The starting design is a nanobody modelled against an M67 family peptidase from Nitrososphaerota. Its CDR1 loop rests along a target helix, while CDR3 reaches into a neighbouring hydrophobic pocket.

Target sequence: MSEITLLITENQIDTLIRSTKEDFPNESCSLLLGSIVDDEYHVKVLKKMENKAQSEYSFHMDSDELMKVYKWASDNGLDVVGVYHSHSEGSNPSDTDLTFMKINPVIWLIYDVSKSTYRAFLLVQDCLKEIKIKISKD

Starting nanobody: QVQLVESGGGLVQAGGSLRLSCVVSGSYFSLFPKGWYRQAPGKQRELVAAITTDGGTVYVDSVKGRFTISKDNAKKTVYLQMNSLKPEDTADYFCNLIAPFFDPDEVWGQGTQVTVSS

Co-folded model of the target and the binder:
């Protein structure tokens, strides 16, 4: 039984949502670092990223900051397992997000600010699949 | 800062071949996928080919079977072998690292011009 699952704690979710509220109305983004074991994507470390676009409709990361986080993760034996991203409306990935997902297939955790809901996605065989989120106590 | 230096472009007749090279400075070469892009006059820059950190490759349909992307980690260099060139392949060619949410105004290399005459 291989259902793809994102495993994240309540505290981690609360941290991400707090970051979204702090950045509102601008989109907020964080990298989700951890490990991938079979079809389980375990979040261990959150890295909040600055939204260089300063927009409520898009998110751009500083390339040097992003590269430093990827190197830090590699040096610490962590995978980049996903990306957290807030949207003012809707929880589906944008067209820009989908283009990126084709090159770098990681889990996308998307928070819909208007509905206060979140959903996770992964591009599998050119099909966007919503994946299960398992939330645990810290 | 990452710096990107493309080379190997030139004028070639249709059906000919060229090999493009891109040297990537810095310590990040092995951490990200790399891509070759092209931009024809009056058009938007488009991804042509990509190579993942594990060596997997992706091509757009218009070049599949004719172009081959490869890399040399020791030289921090990515290559694009272009065979069976067509006039519609005429463009400026650029390389870059592929990462999430890159700023579209991020600095690119100068590129290398490929011109395919009929």
């Amino acid at each position: 039984m291989s259902e793809i699952t994102l495993l994240i704690t309540e505290n981690q979710i609360d941290t991400l949502i707090r970051s979204t509220k702090e950045d509102f109305p601008n989109e907020s983004c964080s990298l989700l670092l951890g490990s991938i074991v079979d079809d389980e994507y375990h979040v261990k470390v959150l890295k909040k990223m600055e939204n260089k676009a300063q927009s409520e409709y898009s998110f751009h990361m500083d390339s040097d900051e992003l590269m430093k986080v990827y190197k830090w993760a590699s040096d610490n034996g962590l995978d980049v397992v996903g990306v957290y991203h807030s949207h003012s409306e809707g929880s589906n990935p944008s067209d820009t997000d989908l283009t990126f997902m084709k090159i770098n297939p990681v889990i996308w955790l998307i928070y819909d600010v208007s509905k206060s809901t979140y959903r996770a996605f992964l591009l599998v065989q050119d099909c966007l699949k919503e994946i299960k989120i398992k939330i645990s106590k810290d | 800062q990452v710096q990107l230096v493309e080379s190997g472009g030139g004028l070639v007749q249709a059906g000919g071949s060229l090999r493009l090279s891109c040297v990537v400075s810095g310590s990040y070469f092995s951490l990200f996928p790399k891509g070759w892009y092209r931009q024809a006059p009056g058009k938007q820059r488009e991804l042509v080919a990509a190579i993942t950190t594990d060596g997997g490759t992706v091509y757009v349909d218009s070049v599949k079977g004719r172009f081959t992307i490869s890399k040399d980690n020791a030289k921090k260099t990515v290559y694009l072998q272009m065979n069976s060139l067509k006039p519609e392949d005429t463009a400026d060619y650029f390389c870059n690292l592929i990462a999430p949410f890159f700023d579209p105004d991020e600095v690119w290399g100068q590129g290398t011009q490929v011109t395919v005459s009929s």

All structures here are computed, and changes in binding reflect a prediction model's assessment of each interface, not measurements. Numbering runs sequentially along each chain, without an antibody scheme.

The nanobody's F101 occupies the pocket, among target residues including F59, M61, V83 and W108, and forms a backbone hydrogen bond with M61. Its Y28, L31 and F32 cover the helix around target M67, Y70 and K71, while its P33 meets target I103. Each mutant is built on the best design so far and compared with it, and only improvements are carried forward.

The first mutant combines S27→L, at a position grazing target K71, with F102→V, which replaces a ring lying against target S63 and M67. It is predicted to bind much more tightly, and both substitutions stay. L27 still only grazes K71, while V102 meets target S63 and L66. The nanobody's P33, L47 and T52 gain contacts with target F100, T99 and I103, although its D103 loses a salt bridge to target K52. The smaller valine may let the nanobody settle differently, but neither substitution is tested alone.

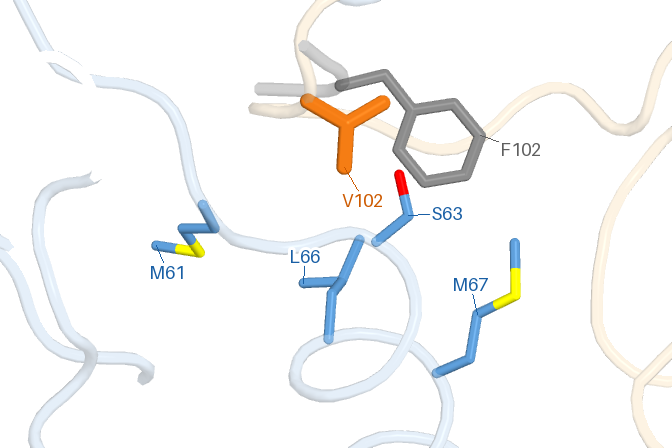
F102→V beside target S63, L66 and M67, with the old side chain gray, the new one orange and target residues blue. Only one of the repeated predictions is pictured each time, with dashes for its possible hydrogen bonds; only those that persist from model to model count as bonds in the text.

Next, Y28→N replaces a tyrosine resting on target M67 and K71, and D103→S changes a residue skimming target H60 and M61. The result is a far poorer predicted binder, with no reliable pose. Asparagine probably cannot replace the ring's broad contact with the helix, though the serine could also contribute.

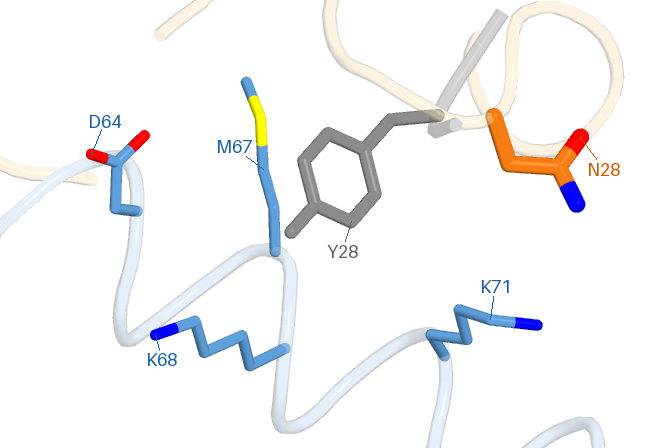
Y28→N, laid onto the earlier design's pose, near target M67, K68 and K71.

Y28→I alters the same contact with target M67 and K71, while F101→Y changes the ring in the pocket. Predicted binding is much weaker, and the model cannot place the nanobody with confidence. Burying a hydroxyl among nonpolar side chains may be costly, and isoleucine may cover the helix less well.

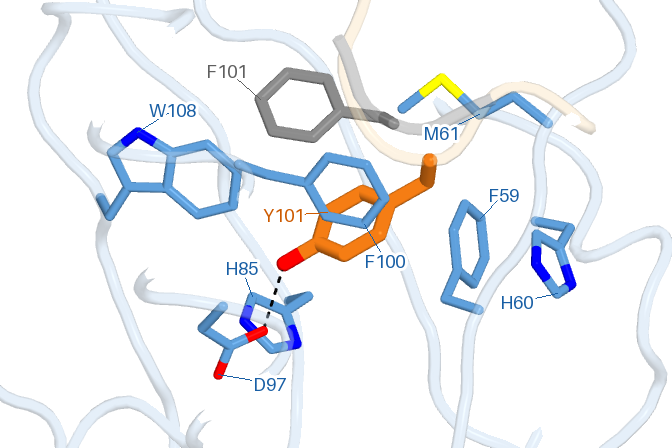
F101→Y among target F59, M61, D97 and W108.

Another mutant pairs L27→E, at the fringe of target K71, with F101→V in the pocket around target F59, M61 and W108. It is predicted to bind far more weakly. E27 now lies against K71, and V101 still reaches target M61, V83 and W108, but the other pocket contacts and the backbone hydrogen bonds to target M61 and D97 disappear. Valine looks too small for this space.

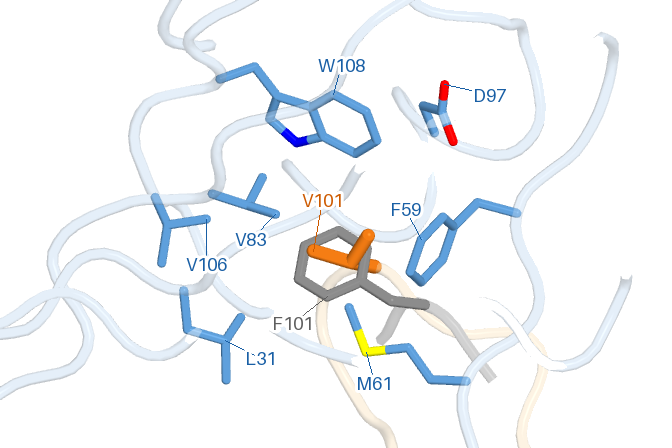
F101→V surrounded by target F59, M61, V83 and W108.

L27→G removes the side chain grazing target K71, and A99→L enlarges an alanine that only brushes target L66, M67, T96 and F100. This is a better predicted binder and becomes the best design so far. G27 makes no steady contact, while L99 settles against target M67. Leucine plausibly fills spare room beside the methionine, although glycine's flexibility could help too.

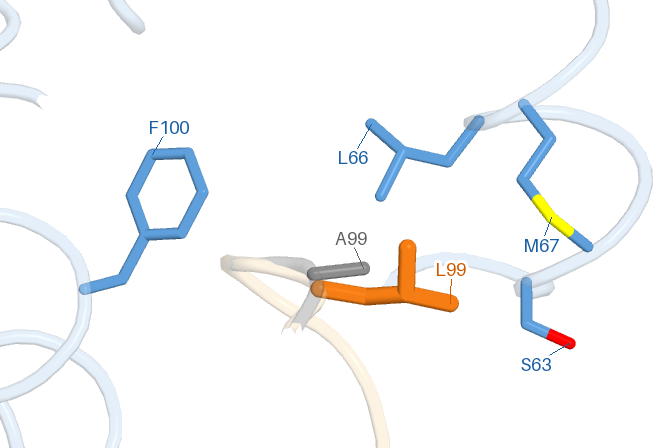
A99→L near target S63, L66, M67 and F100.

On its own, D103→N neutralizes a residue now leaning on target H60. Predicted binding is essentially unchanged, so aspartate stays. Asparagine touches H60 only lightly, and the result suggests that the negative charge adds little here.

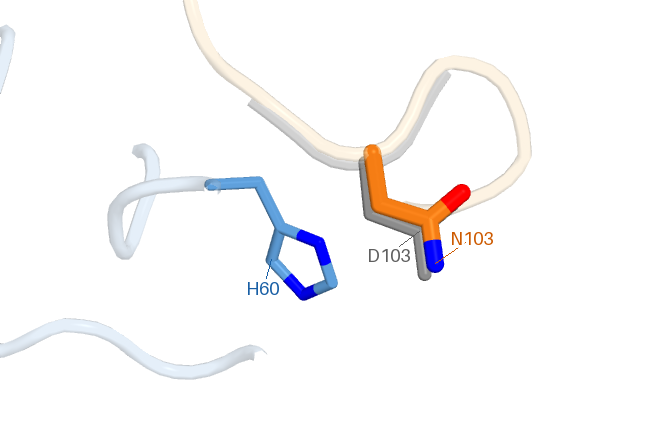
D103→N beside target H60.

L99→G and D103→G remove the side chains that meet target M67 and H60, respectively. The mutant is predicted to bind much more weakly. Both glycines make only glancing contacts, and the nanobody's V102 loses target S63. Lost packing and a floppier CDR3 are both plausible causes.

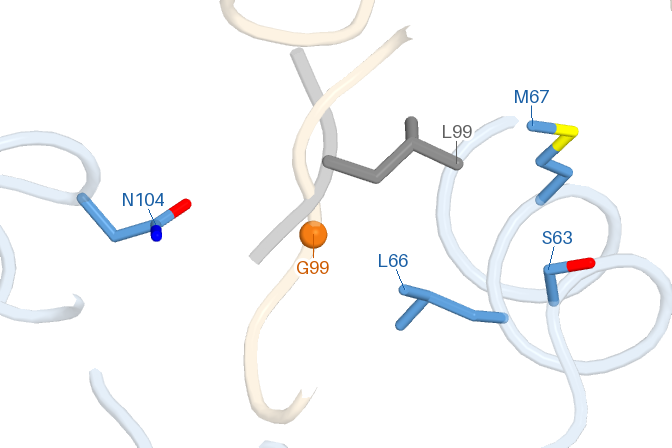
L99→G with target S63, L66, M67 and N104.

L99→G, at the contact with target M67, is then paired with F101→L in the pocket. This makes a far poorer predicted binder, without a trustworthy pose to inspect. Shrinking both hydrophobic side chains may leave CDR3 with too little to hold it in place.

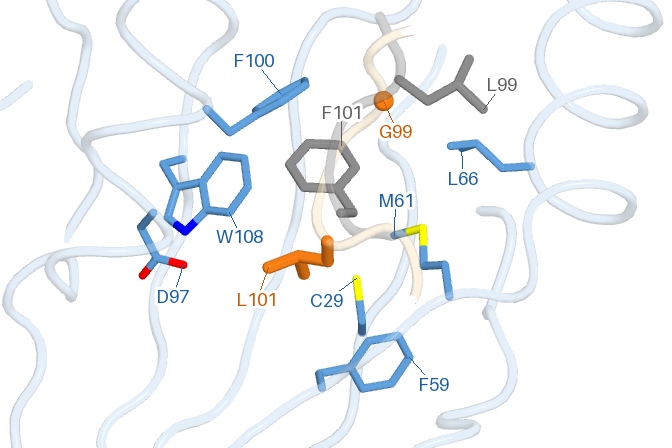
F101→L and L99→G amid target F59, M61, L66 and W108.

With L99 in place, F101→L replaces the pocket ring while V102→F restores the original residue beside target S63. Predicted binding weakens. L101 meets target C29, M61 and L66 but misses F59, V83 and W108. The backbone hydrogen bond with target M61 passes to the nanobody's F102, and its L99 leaves target M67. The loop appears to shift into an arrangement that fills the pocket less well.

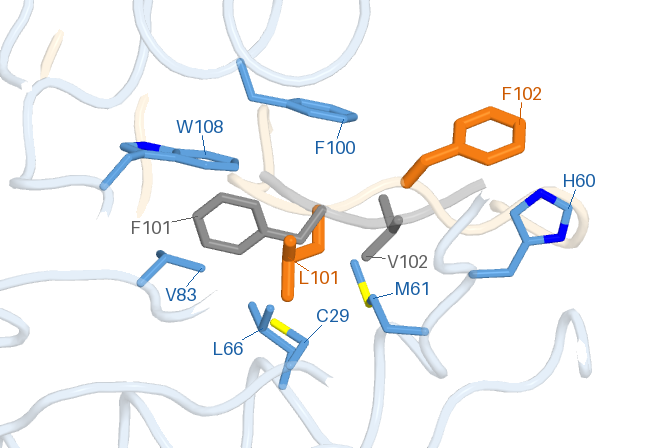
F101→L and V102→F near target C29, H60, M61 and L66.

Y28→A trims the ring on target M67 and K71, and I98→L reshapes a side chain touching target F100. Together they give a poorer predicted binder. A28 scarcely reaches M67, and L98 contacts target T99 instead of F100. Reduced coverage of the helix is a likely cost, consistent with the other mutants lacking Y28, though each carries a second substitution.

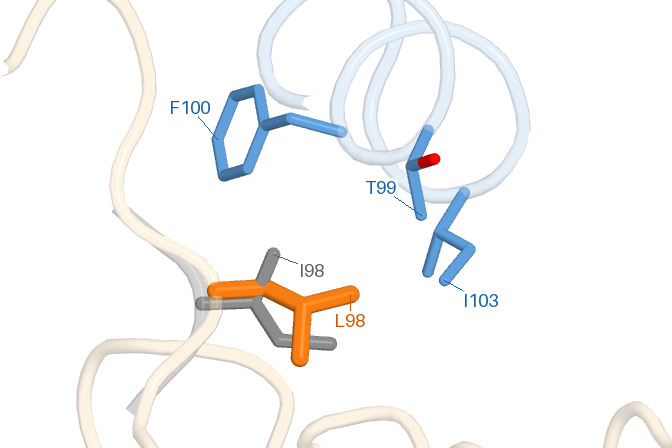
I98→L beside target T99, F100 and I103.

F32→D puts a charge where a ring meets target M67 and Y70, while P100→L replaces a proline nestled against target L66 and F100. The nanobody is predicted to bind far more weakly, and its placement becomes uncertain. Aspartate probably suits that nonpolar patch badly, and proline may be needed to shape CDR3.

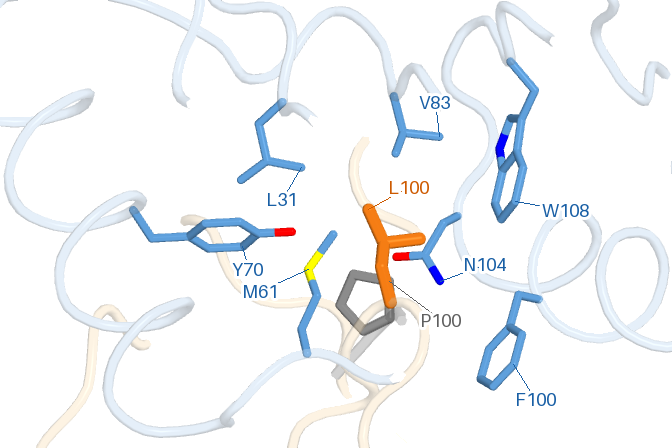
P100→L among target M61, Y70, F100 and W108.

The nanobody's L31 lies on target K71, and its E106 hydrogen-bonds to target S63 near the similarly charged D62. With L31→F and E106→D, it is predicted to bind more weakly. Yet F31 keeps K71 and adds target S74, while D106 retains the hydrogen bond without the close charge pairing. These contacts do not explain the decline.

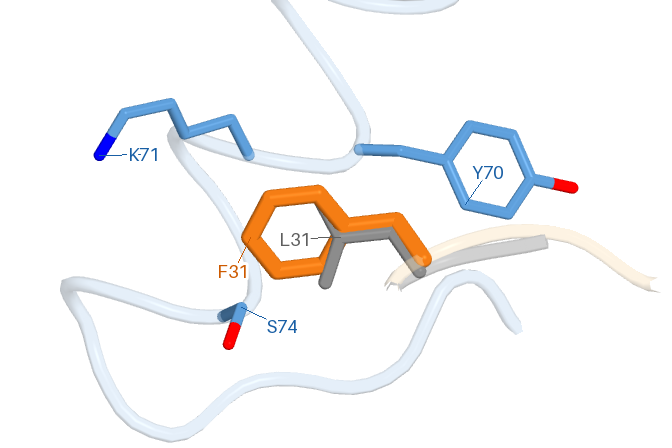
L31→F alongside target Y70, K71 and S74.

L99→I changes only the branching of the side chain on target M67. The mutant is a poorer predicted binder. Isoleucine still touches M67, so the cause is not obvious, but branching next to the backbone may fit this loop less comfortably.

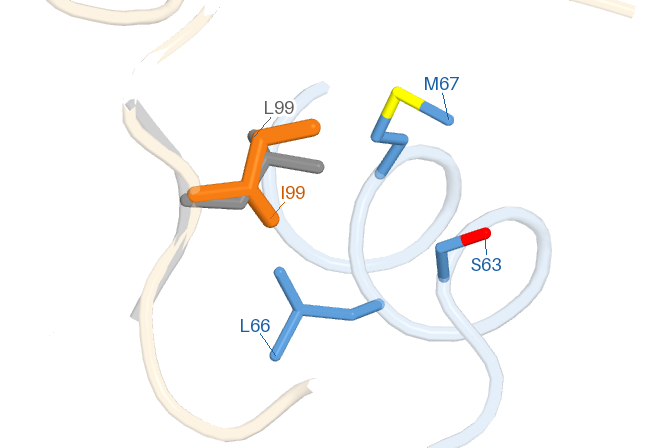
L99→I next to target S63, L66 and M67.

In CDR2, A50→L extends a side chain that just reaches target I103. This mutant is predicted to bind more tightly, and the substitution is kept. L50 now packs against I103, and the nanobody's F101 adds a contact with target V106. The longer nonpolar side chain probably closes a gap at the interface.

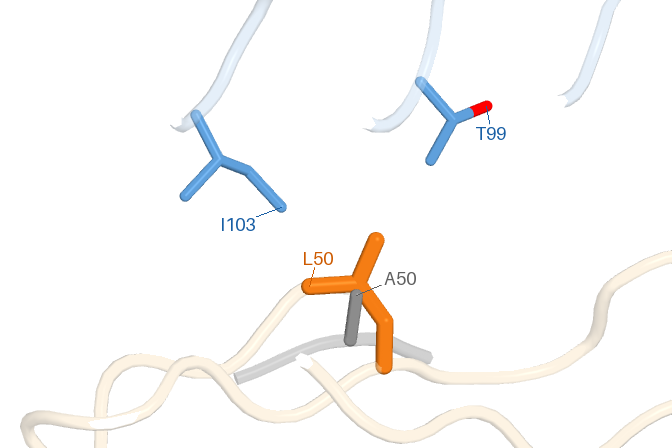
A50→L near target T99 and I103.

F32→S replaces the ring on target M67 and Y70, while L99→F introduces a ring at another contact with M67. Predicted binding is much weaker, and no dependable pose emerges. Serine may leave the helix uncovered, or phenylalanine may crowd position 99, but the effects cannot be separated.

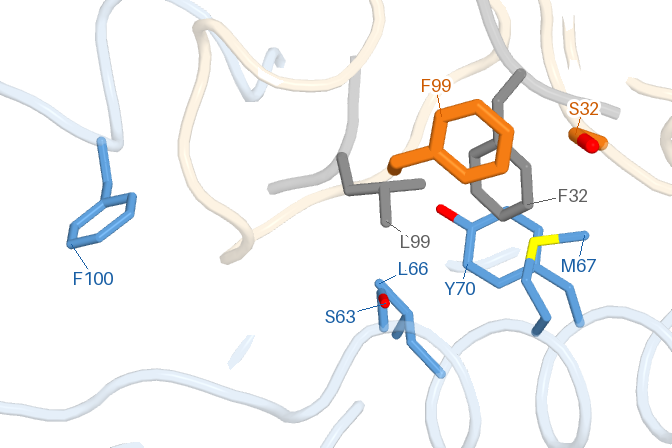
L99→F and F32→S with target L66, M67, Y70 and F100.

The best design overall carries S27→G, A50→L, A99→L and F102→V, and is a far better predicted binder than the starting nanobody.

Final sequence: QVQLVESGGGLVQAGGSLRLSCVVSGGYFSLFPKGWYRQAPGKQRELVALITTDGGTVYVDSVKGRFTISKDNAKKTVYLQMNSLKPEDTADYFCNLILPFVDPDEVWGQGTQVTVSS

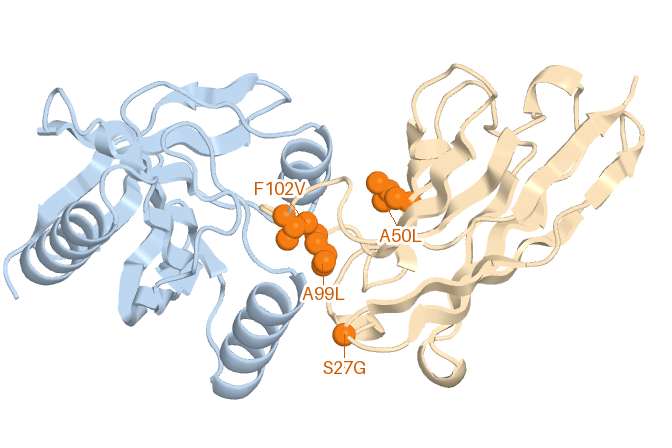
The final complex, with the target pale blue, the nanobody pale orange and side chains that differ from the start shown as orange spheres.

Against this target, the predictions favor closely fitted hydrophobic side chains. The nanobody's F101 fills the pocket lined by target F59, M61, V83 and W108, with backbone hydrogen bonds to target M61 and D97. Aromatic rings at nanobody positions 28 and 32 and leucine at 99 cover the helix around target M67, proline at 100 meets target L66 and F100, and leucine at 50 covers target I103. Single substitutions support leucine over alanine at 50 and over isoleucine at 99. The other preferences, including compact valine at 102, rest on paired changes.

Nanobody position 27 seems to need no side chain, and position 103 no charge. The predictions argue against shrinking F101 or adding a hydroxyl to it, replacing the CDR1 rings at 28 and 32 with smaller or polar residues, and stripping CDR3 contacts down to glycine.